Student: The target is isoaspartyl peptidase/L-asparaginase from Francisella tularensis, and the binder is a small designed protein.
Target sequence: PIIGAGSYADSRYGACACTHTGEMAIRCSTARSVVLYMKMGMSVKDSVLEAVKDLRHLKTGYRDDLTSHALDNQDTHNVAIFKGS
Starting binder: PSPLFRRFVRLLERLQREARSARDVKRMIRRFARRNARRIRLGSMRLDRDEDGNPVVVAVLVSRRGRRVADIDVTLGDNEVLGAKLTYRAAALN
Everything here, structures and outcomes alike, is a structure model's prediction, and no experiment has tested any of it. Trial 1 edits this starting design, the first parent: p.Leu12Asp + p.Arg89Ala, one in the binder's first helix and one at the end of its fourth strand. How does it fare?

Tutor: It is a poorer predicted binder, so the parent stays. In the parent, the binder's Leu12 packs against the target's Val79 and Ile81, while Arg89 makes only slight contact with the target's Asp75 and Thr76. The variant has no reliably placed interface, so its new contacts can't be read. A likely factor is Asp12, which would put a negative charge against two greasy side chains, but the edits aren't separated.

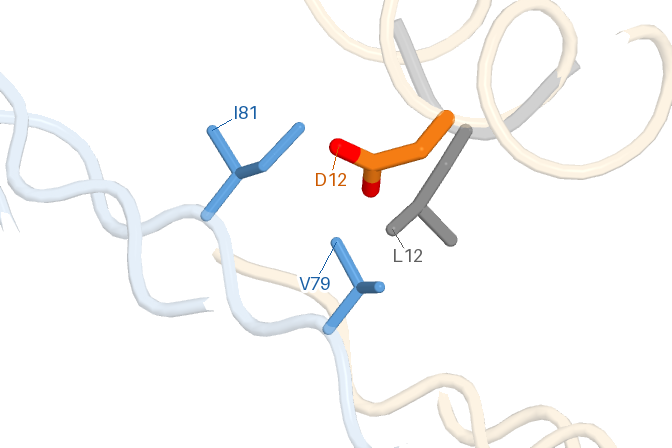
Close-up of p.Leu12Asp laid onto the earlier design's pose, with the old side chain gray, the new one orange, and the target's Val79 and Ile81 blue. Only one of the repeated predictions is pictured each time, with dashes for its possible hydrogen bonds; the text goes by what most predictions agree on, which may be fewer bonds.

Student: Trial 2 is p.Gln16Phe + p.Gly43Glu. Position 16 is a turn further along that helix, and 43 is in the first strand. What happens?

Tutor: Predicted affinity rises, and both edits are carried into the new parent. Gln16 packs only on the target's Ile81. Phe16 reaches further, packing on Asp65, Ile81, Phe82 and Lys83. Position 43 has no steady contact with the target before or after. The broader contact of a large aromatic ring probably accounts for much of the gain, though Glu43 was never tried alone.

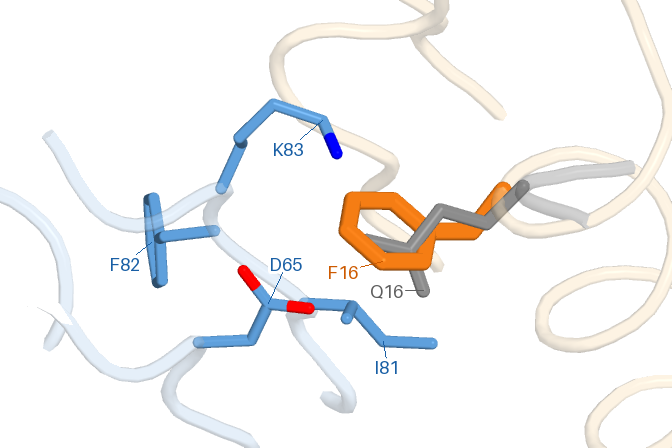
Close-up of p.Gln16Phe with the target's Asp65, Ile81, Phe82 and Lys83.

Student: Trial 3 makes three edits to that parent: p.Leu12Asn + p.Phe16Val in the helix, and p.Ala84Val in the fourth strand. Does it hold up?

Tutor: No, it is computed to be strongly unfavorable, and the parent is kept. The edits touch Leu12's packing on the target's Val79 and Ile81, Phe16's broad contact, and a strand position where Ala84 pairs backbone to backbone with the target's Ile81. The model doesn't settle on a placement for the variant. Asn12 is polar and Val16 is smaller than Phe, so lost greasy contact is a reasonable guess, but the blame can't be divided among the three.

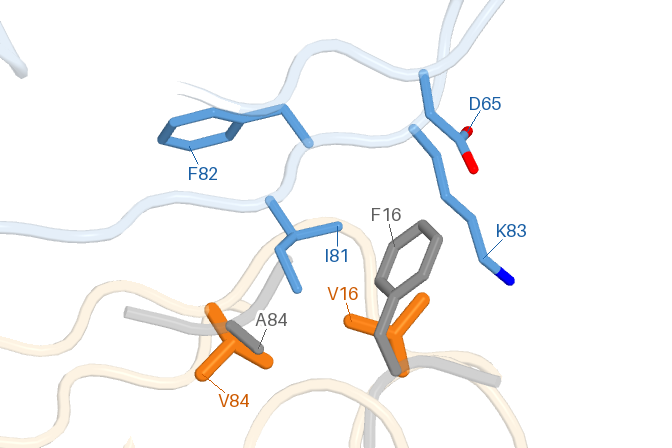
Close-up of p.Phe16Val and p.Ala84Val with the target's Asp65, Ile81, Phe82 and Lys83.

Student: Trial 4 is p.Phe5Leu + p.Tyr88Asp + p.Arg89Gln, with position 5 near the start of the helix and the other two late in the fourth strand. What is the result?

Tutor: Binding is predicted to weaken greatly, so none of the three is kept. In the parent, Phe5 packs on the target's His77 and Val79. Tyr88 also packs on His77 and pairs with it through the backbone, and Arg89 makes only light contact. The variant's interface is too uncertain to read. Two aromatic side chains disappear from around His77 at once, which may be the cause, though the trial can't say which edit matters most.

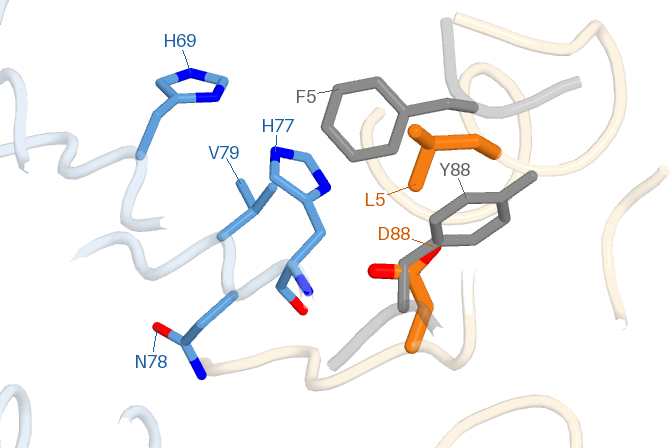
Close-up of p.Tyr88Asp and p.Phe5Leu with the target's His69, His77, Asn78 and Val79.

Student: Trial 5 stays in the fourth strand: p.Leu82Glu + p.Leu86Tyr + p.Tyr88Lys. Better or worse?

Tutor: Far worse: it is a much poorer predicted binder than the parent, which remains in place. All three positions pair through their backbones with the target, 82 with Lys83, 86 with Val79 and 88 with His77. Leu86 also packs on Val79, and its backbone bonds to Asn78. No dependable pose comes back for the variant. Lys88 can't offer His77 an aromatic face, which may contribute, but the three edits remain tangled.

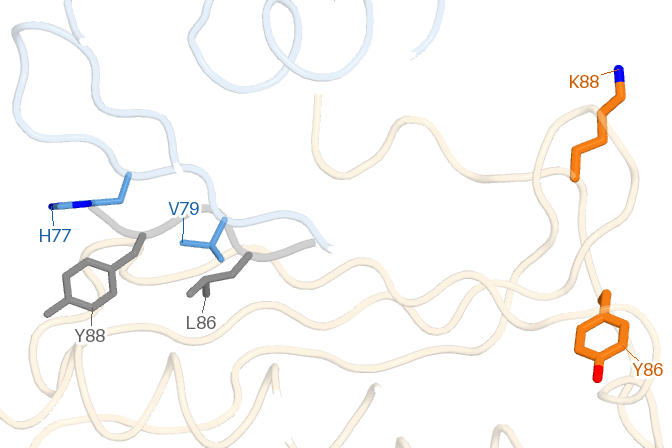
Close-up of p.Leu86Tyr and p.Tyr88Lys laid onto the earlier design's pose, with the target's His77 and Val79.

Student: Trial 6 is a single edit, p.Glu13Ile, in the helix beside Leu12. Does a greasy residue help there?

Tutor: Predicted affinity is essentially unchanged, so the parent stays. Glu13 only grazes the target's Ile81, whereas Ile13 packs on both Val48 and Ile81. The binder also shifts, however. Ala90 gains packing on the target's Asp75, while Phe16 loses Asp65, Asp73 loses its salt bridge with Lys45, and the backbone of residue 86 loses its bond to Asn78. The new greasy contact is probably offset by those losses.

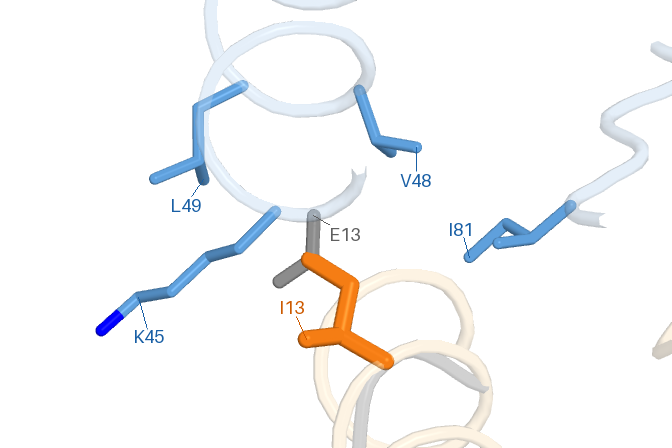
Close-up of p.Glu13Ile, the old binder laid onto the new pose, with the target's Lys45, Val48, Leu49 and Ile81.

Student: Trial 7 is p.Ala84Trp + p.Thr87Leu, both in the fourth strand. What do the predictions say?

Tutor: They make it strongly unfavorable, and neither edit goes forward. Ala84 is the small residue paired with the target's Ile81 through the backbone, and Thr87 hydrogen-bonds to the target's Asn78. The variant's position on the target is unresolved. Trp is far bulkier than Ala, and Leu can't make Thr's side-chain hydrogen bonds; either could be the problem.

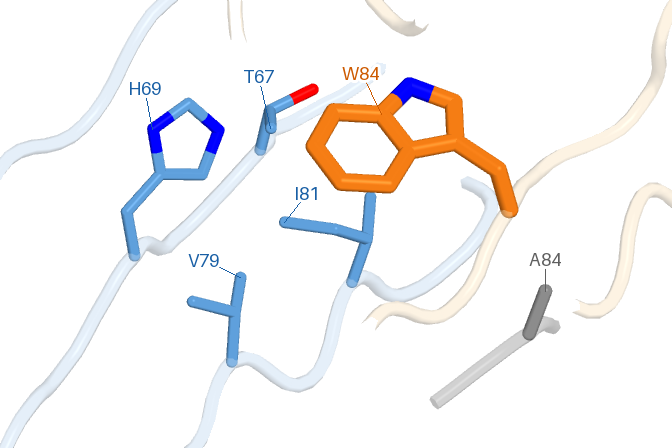
Close-up of p.Ala84Trp with the target's Thr67, His69, Val79 and Ile81.

Student: Trial 8 combines p.Phe16Tyr in the helix with p.Val81Ile in the loop before the fourth strand and p.Gly83Ala within that strand. How does this one rank?

Tutor: It is a far better predicted binder, and all three edits join the parent. Tyr16 keeps its packing on the target's Asp65, Ile81 and Lys83 and adds a hydrogen bond to Asp65, though its packing on Phe82 goes. Ala83 now packs on Phe82, as does the binder's Lys85. Ile81 in the binder touches the target's Lys83 only lightly, much as Val81 did, and Leu12 loses its contact with the target's Ile81. Tyr's hydroxyl, which Phe lacks, plausibly helps beside Asp65, but the gain belongs to the set.

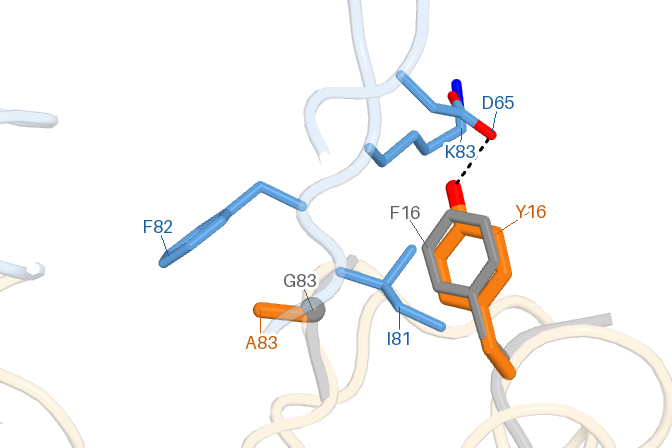
Close-up of p.Phe16Tyr and p.Gly83Ala with the target's Asp65, Ile81, Phe82 and Lys83.

Student: Trial 9 is p.Lys85Arg alone, one positive residue for another in the fourth strand. Does it matter?

Tutor: Yes, it is predicted to strengthen binding, and Arg85 enters the parent. Lys85 packs on the target's Ala80 and Phe82, and Arg85 does the same. Arg85 also lies close to the target's Lys45, a like charge that would not be expected to help. The listed contacts therefore don't explain the improvement.

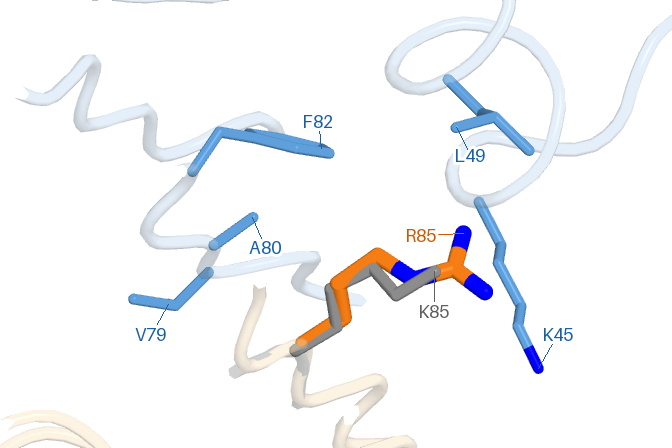
Close-up of p.Lys85Arg with the target's Lys45, Leu49, Val79, Ala80 and Phe82.

Student: Trial 10 is p.Tyr16Val + p.Thr87Glu. What becomes of the contacts at Asp65 and Asn78?

Tutor: Predicted affinity falls sharply, and the parent is unchanged. Val16 still packs on the target's Ile81 and Lys83 but loses both the packing and the hydrogen bond at Asp65. Glu87 keeps a hydrogen bond to Asn78 and adds packing on Thr76 and Asn78. Elsewhere, Leu12 and Glu13 gain packing on Ile81 and Arg85 on Lys45, while Phe5 loses His69, Asp73 its salt bridge with Lys45, and Glu80 its packing on Lys83. Val's lack of a hydroxyl explains the missing bond to Asp65, but not necessarily the whole drop.

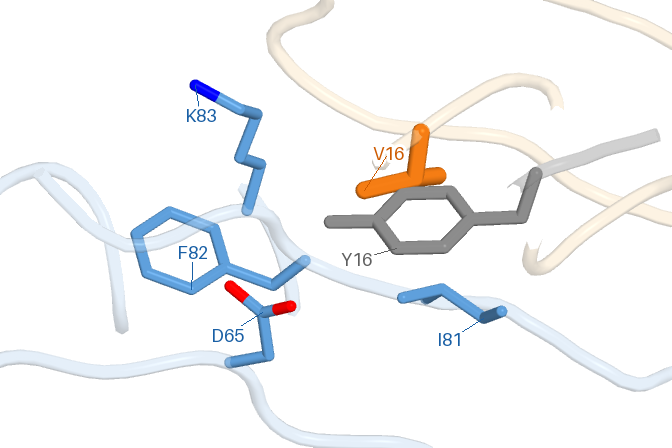
Close-up of p.Tyr16Val with the target's Asp65, Ile81, Phe82 and Lys83.

Student: Trial 11 is p.Leu86Ile, a change of shape at nearly constant size. Any difference?

Tutor: Almost none: it is computed to be neutral, and Leu86 stays. Ile86 makes every contact Leu86 made, packing on the target's Val79, pairing with it through the backbone, and bonding through the backbone to Asn78. Both side chains are greasy and similar in size, which fits the result.

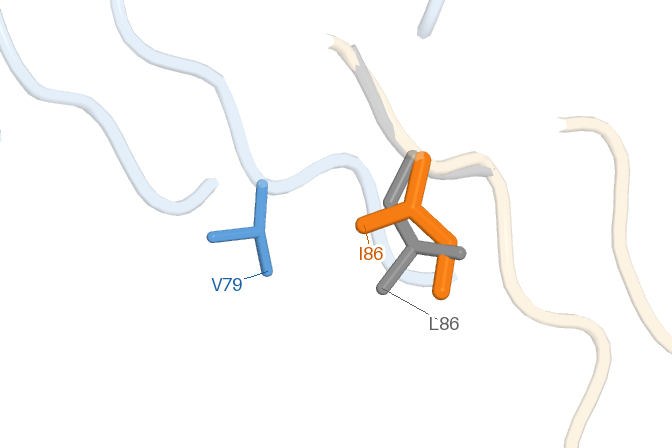
Close-up of p.Leu86Ile with the target's Val79.

Student: Trial 12 is p.Tyr88Arg, this time with nothing else altered. What does it show?

Tutor: It is a much poorer predicted binder, so Tyr88 stays. Arg88 keeps the backbone pairing with the target's His77 but loses the side-chain packing on it, and Phe5 loses its packing on His69. Because this edit stands alone, the drop can be assigned to it. The likely reason is the loss of an aromatic ring against His77, since the backbone pairing survives.

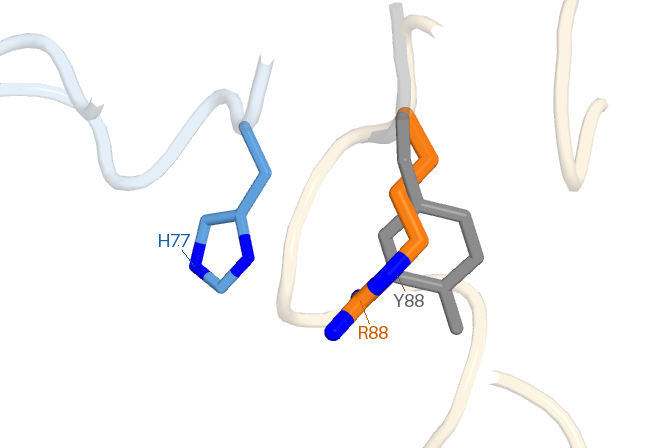
Close-up of p.Tyr88Arg with the target's His77.

Student: Trial 13 is p.Ala83Leu + p.Arg85Gln + p.Arg89Gly, all in the fourth strand. Does taking the positive charge away from Lys45 help?

Tutor: Not in this combination: the trial is predicted to weaken binding, and the parent stays. Gln85 hydrogen-bonds to the backbone of the target's Lys45 and to Asn78, and packs on Leu49 and Asn78, but it gives up Ala80 and Phe82. Leu83 still packs on Phe82, while Gly89 loses even Arg89's light contact. Leu12 and Glu13 gain packing on Ile81, and Tyr16 trades Lys83 for Phe82. Glu80 loses its packing and salt bridge with Lys83, and that lost charge pairing may outweigh the new contacts.

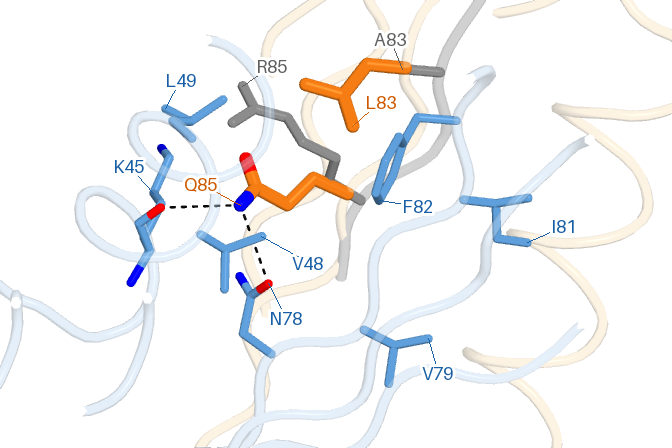
Close-up of p.Arg85Gln and p.Ala83Leu with the target's Lys45, Val48, Leu49, Asn78, Val79, Ile81 and Phe82.

Student: Trial 14 is p.Phe5Val + p.Glu13Asp in the helix and p.Glu80Gly in the loop. How costly is it?

Tutor: Hardly at all: predicted affinity stays about level, and the parent is retained. That is surprising, because Phe5's packing on the target's His69, His77 and Val79 disappears, as do Glu80's contact and salt bridge with Lys83. Leu86 also loses its packing on Val79. Asp13 grazes Ile81 just as Glu13 did. In return, Arg85 packs on Lys45 and Tyr88 hydrogen-bonds to His77. Those gains may compensate, but the contacts don't settle it.

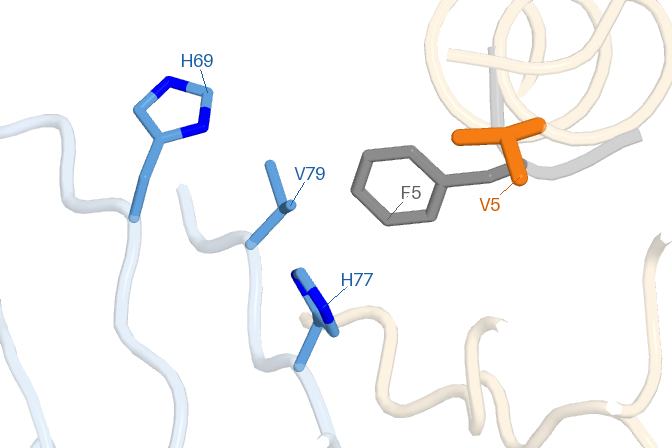
Close-up of p.Phe5Val with the target's His69, His77 and Val79.

Student: Trial 15 is p.Tyr16Val + p.Ala84Val + p.Ala90Leu, with position 90 in the loop after the fourth strand. Where does it land?

Tutor: Below the parent: it is computed to be unfavorable, and no edit is kept. Val16 packs only on the target's Ile81, losing Lys83 and everything at Asp65. Val84 keeps its backbone pairing with Ile81 and adds packing there, and Leu90 gains a backbone pairing with Asp75. Glu80 loses its packing on Lys83. The smaller, nonpolar side chain at 16 is the likeliest weakness, though the edits came together.

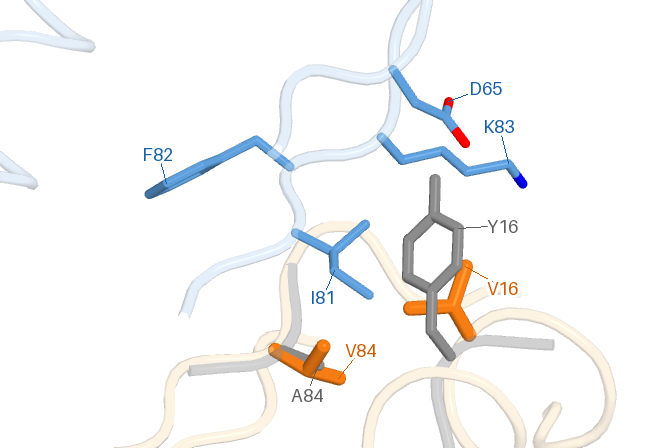
Close-up of p.Tyr16Val and p.Ala84Val with the target's Asp65, Ile81, Phe82 and Lys83.

Student: Trial 16 is p.Leu12Ala + p.Glu80Val + p.Leu86Arg, spread over helix, loop and strand. And this one?

Tutor: Binding is predicted to weaken severely, and the parent stands. Leu12 and Leu86 both pack on the target's Val79, and Glu80 forms a salt bridge with Lys83. The variant yields no trustworthy interface. Shrinking one greasy contact and charging another could well hurt at Val79, but the shares can't be separated.

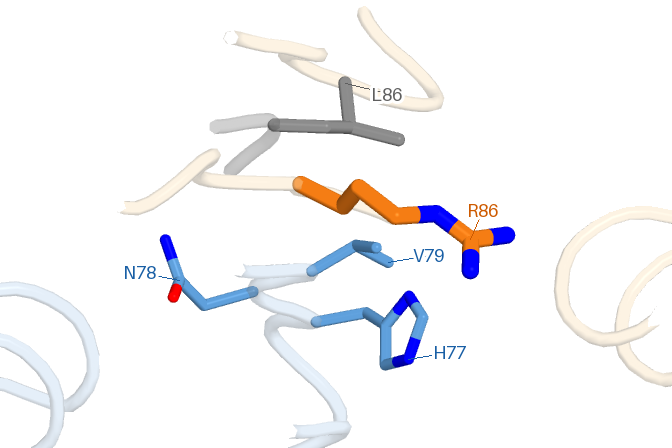
Close-up of p.Leu86Arg with the target's His77, Asn78 and Val79.

Student: Which design stands as the overall best, and what is its sequence?

Tutor: The parent formed in trial 9. Relative to the start it carries p.Gln16Tyr + p.Gly43Glu + p.Val81Ile + p.Gly83Ala + p.Lys85Arg, and it is a far better predicted binder.
Best design: PSPLFRRFVRLLERLYREARSARDVKRMIRRFARRNARRIRLESMRLDRDEDGNPVVVAVLVSRRGRRVADIDVTLGDNEILAARLTYRAAALN

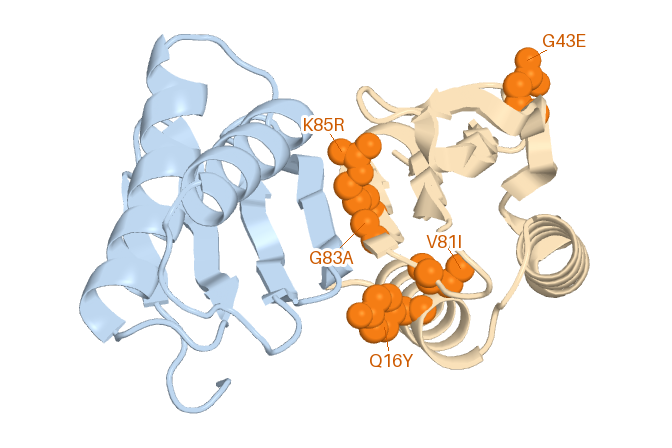
The whole final complex, with the target pale blue, the binder pale orange, and the side chains that differ from the start shown as orange spheres.

Student: So what does this target want from a binder?

Tutor: The predictions favor a strand that pairs with the target's 77 to 83 stretch, backed by a helix with greasy and aromatic side chains. The clearest need is Tyr at 88, against His77: Arg alone is much worse, and Asp and Lys appear only in losing sets. Position 16 favors a large aromatic, with Tyr also bonding to Asp65; Val loses each time, though always in company.

At 86, facing Val79, Leu and Ile serve equally, while Tyr and Arg occur only in failed combinations. Leu suits 12, where Asp, Asn and Ala all sit in losing sets. Small Ala at 84 and Thr at 87, by Asn78, are also the safer choices, again without isolated proof. At 85, Arg beats Lys for reasons the contacts don't reveal.

Some positions are more forgiving. Ile is neutral at 13, and Phe5 and Glu80 can be replaced together, by Val and Gly, at little predicted cost. Asp73 and Glu51 form salt bridges with the target's Lys45 and Lys53, but neither was varied, so their worth is untested. Above all, avoid putting charge where the binder meets Val79 and His77, and avoid trimming the aromatic at 16.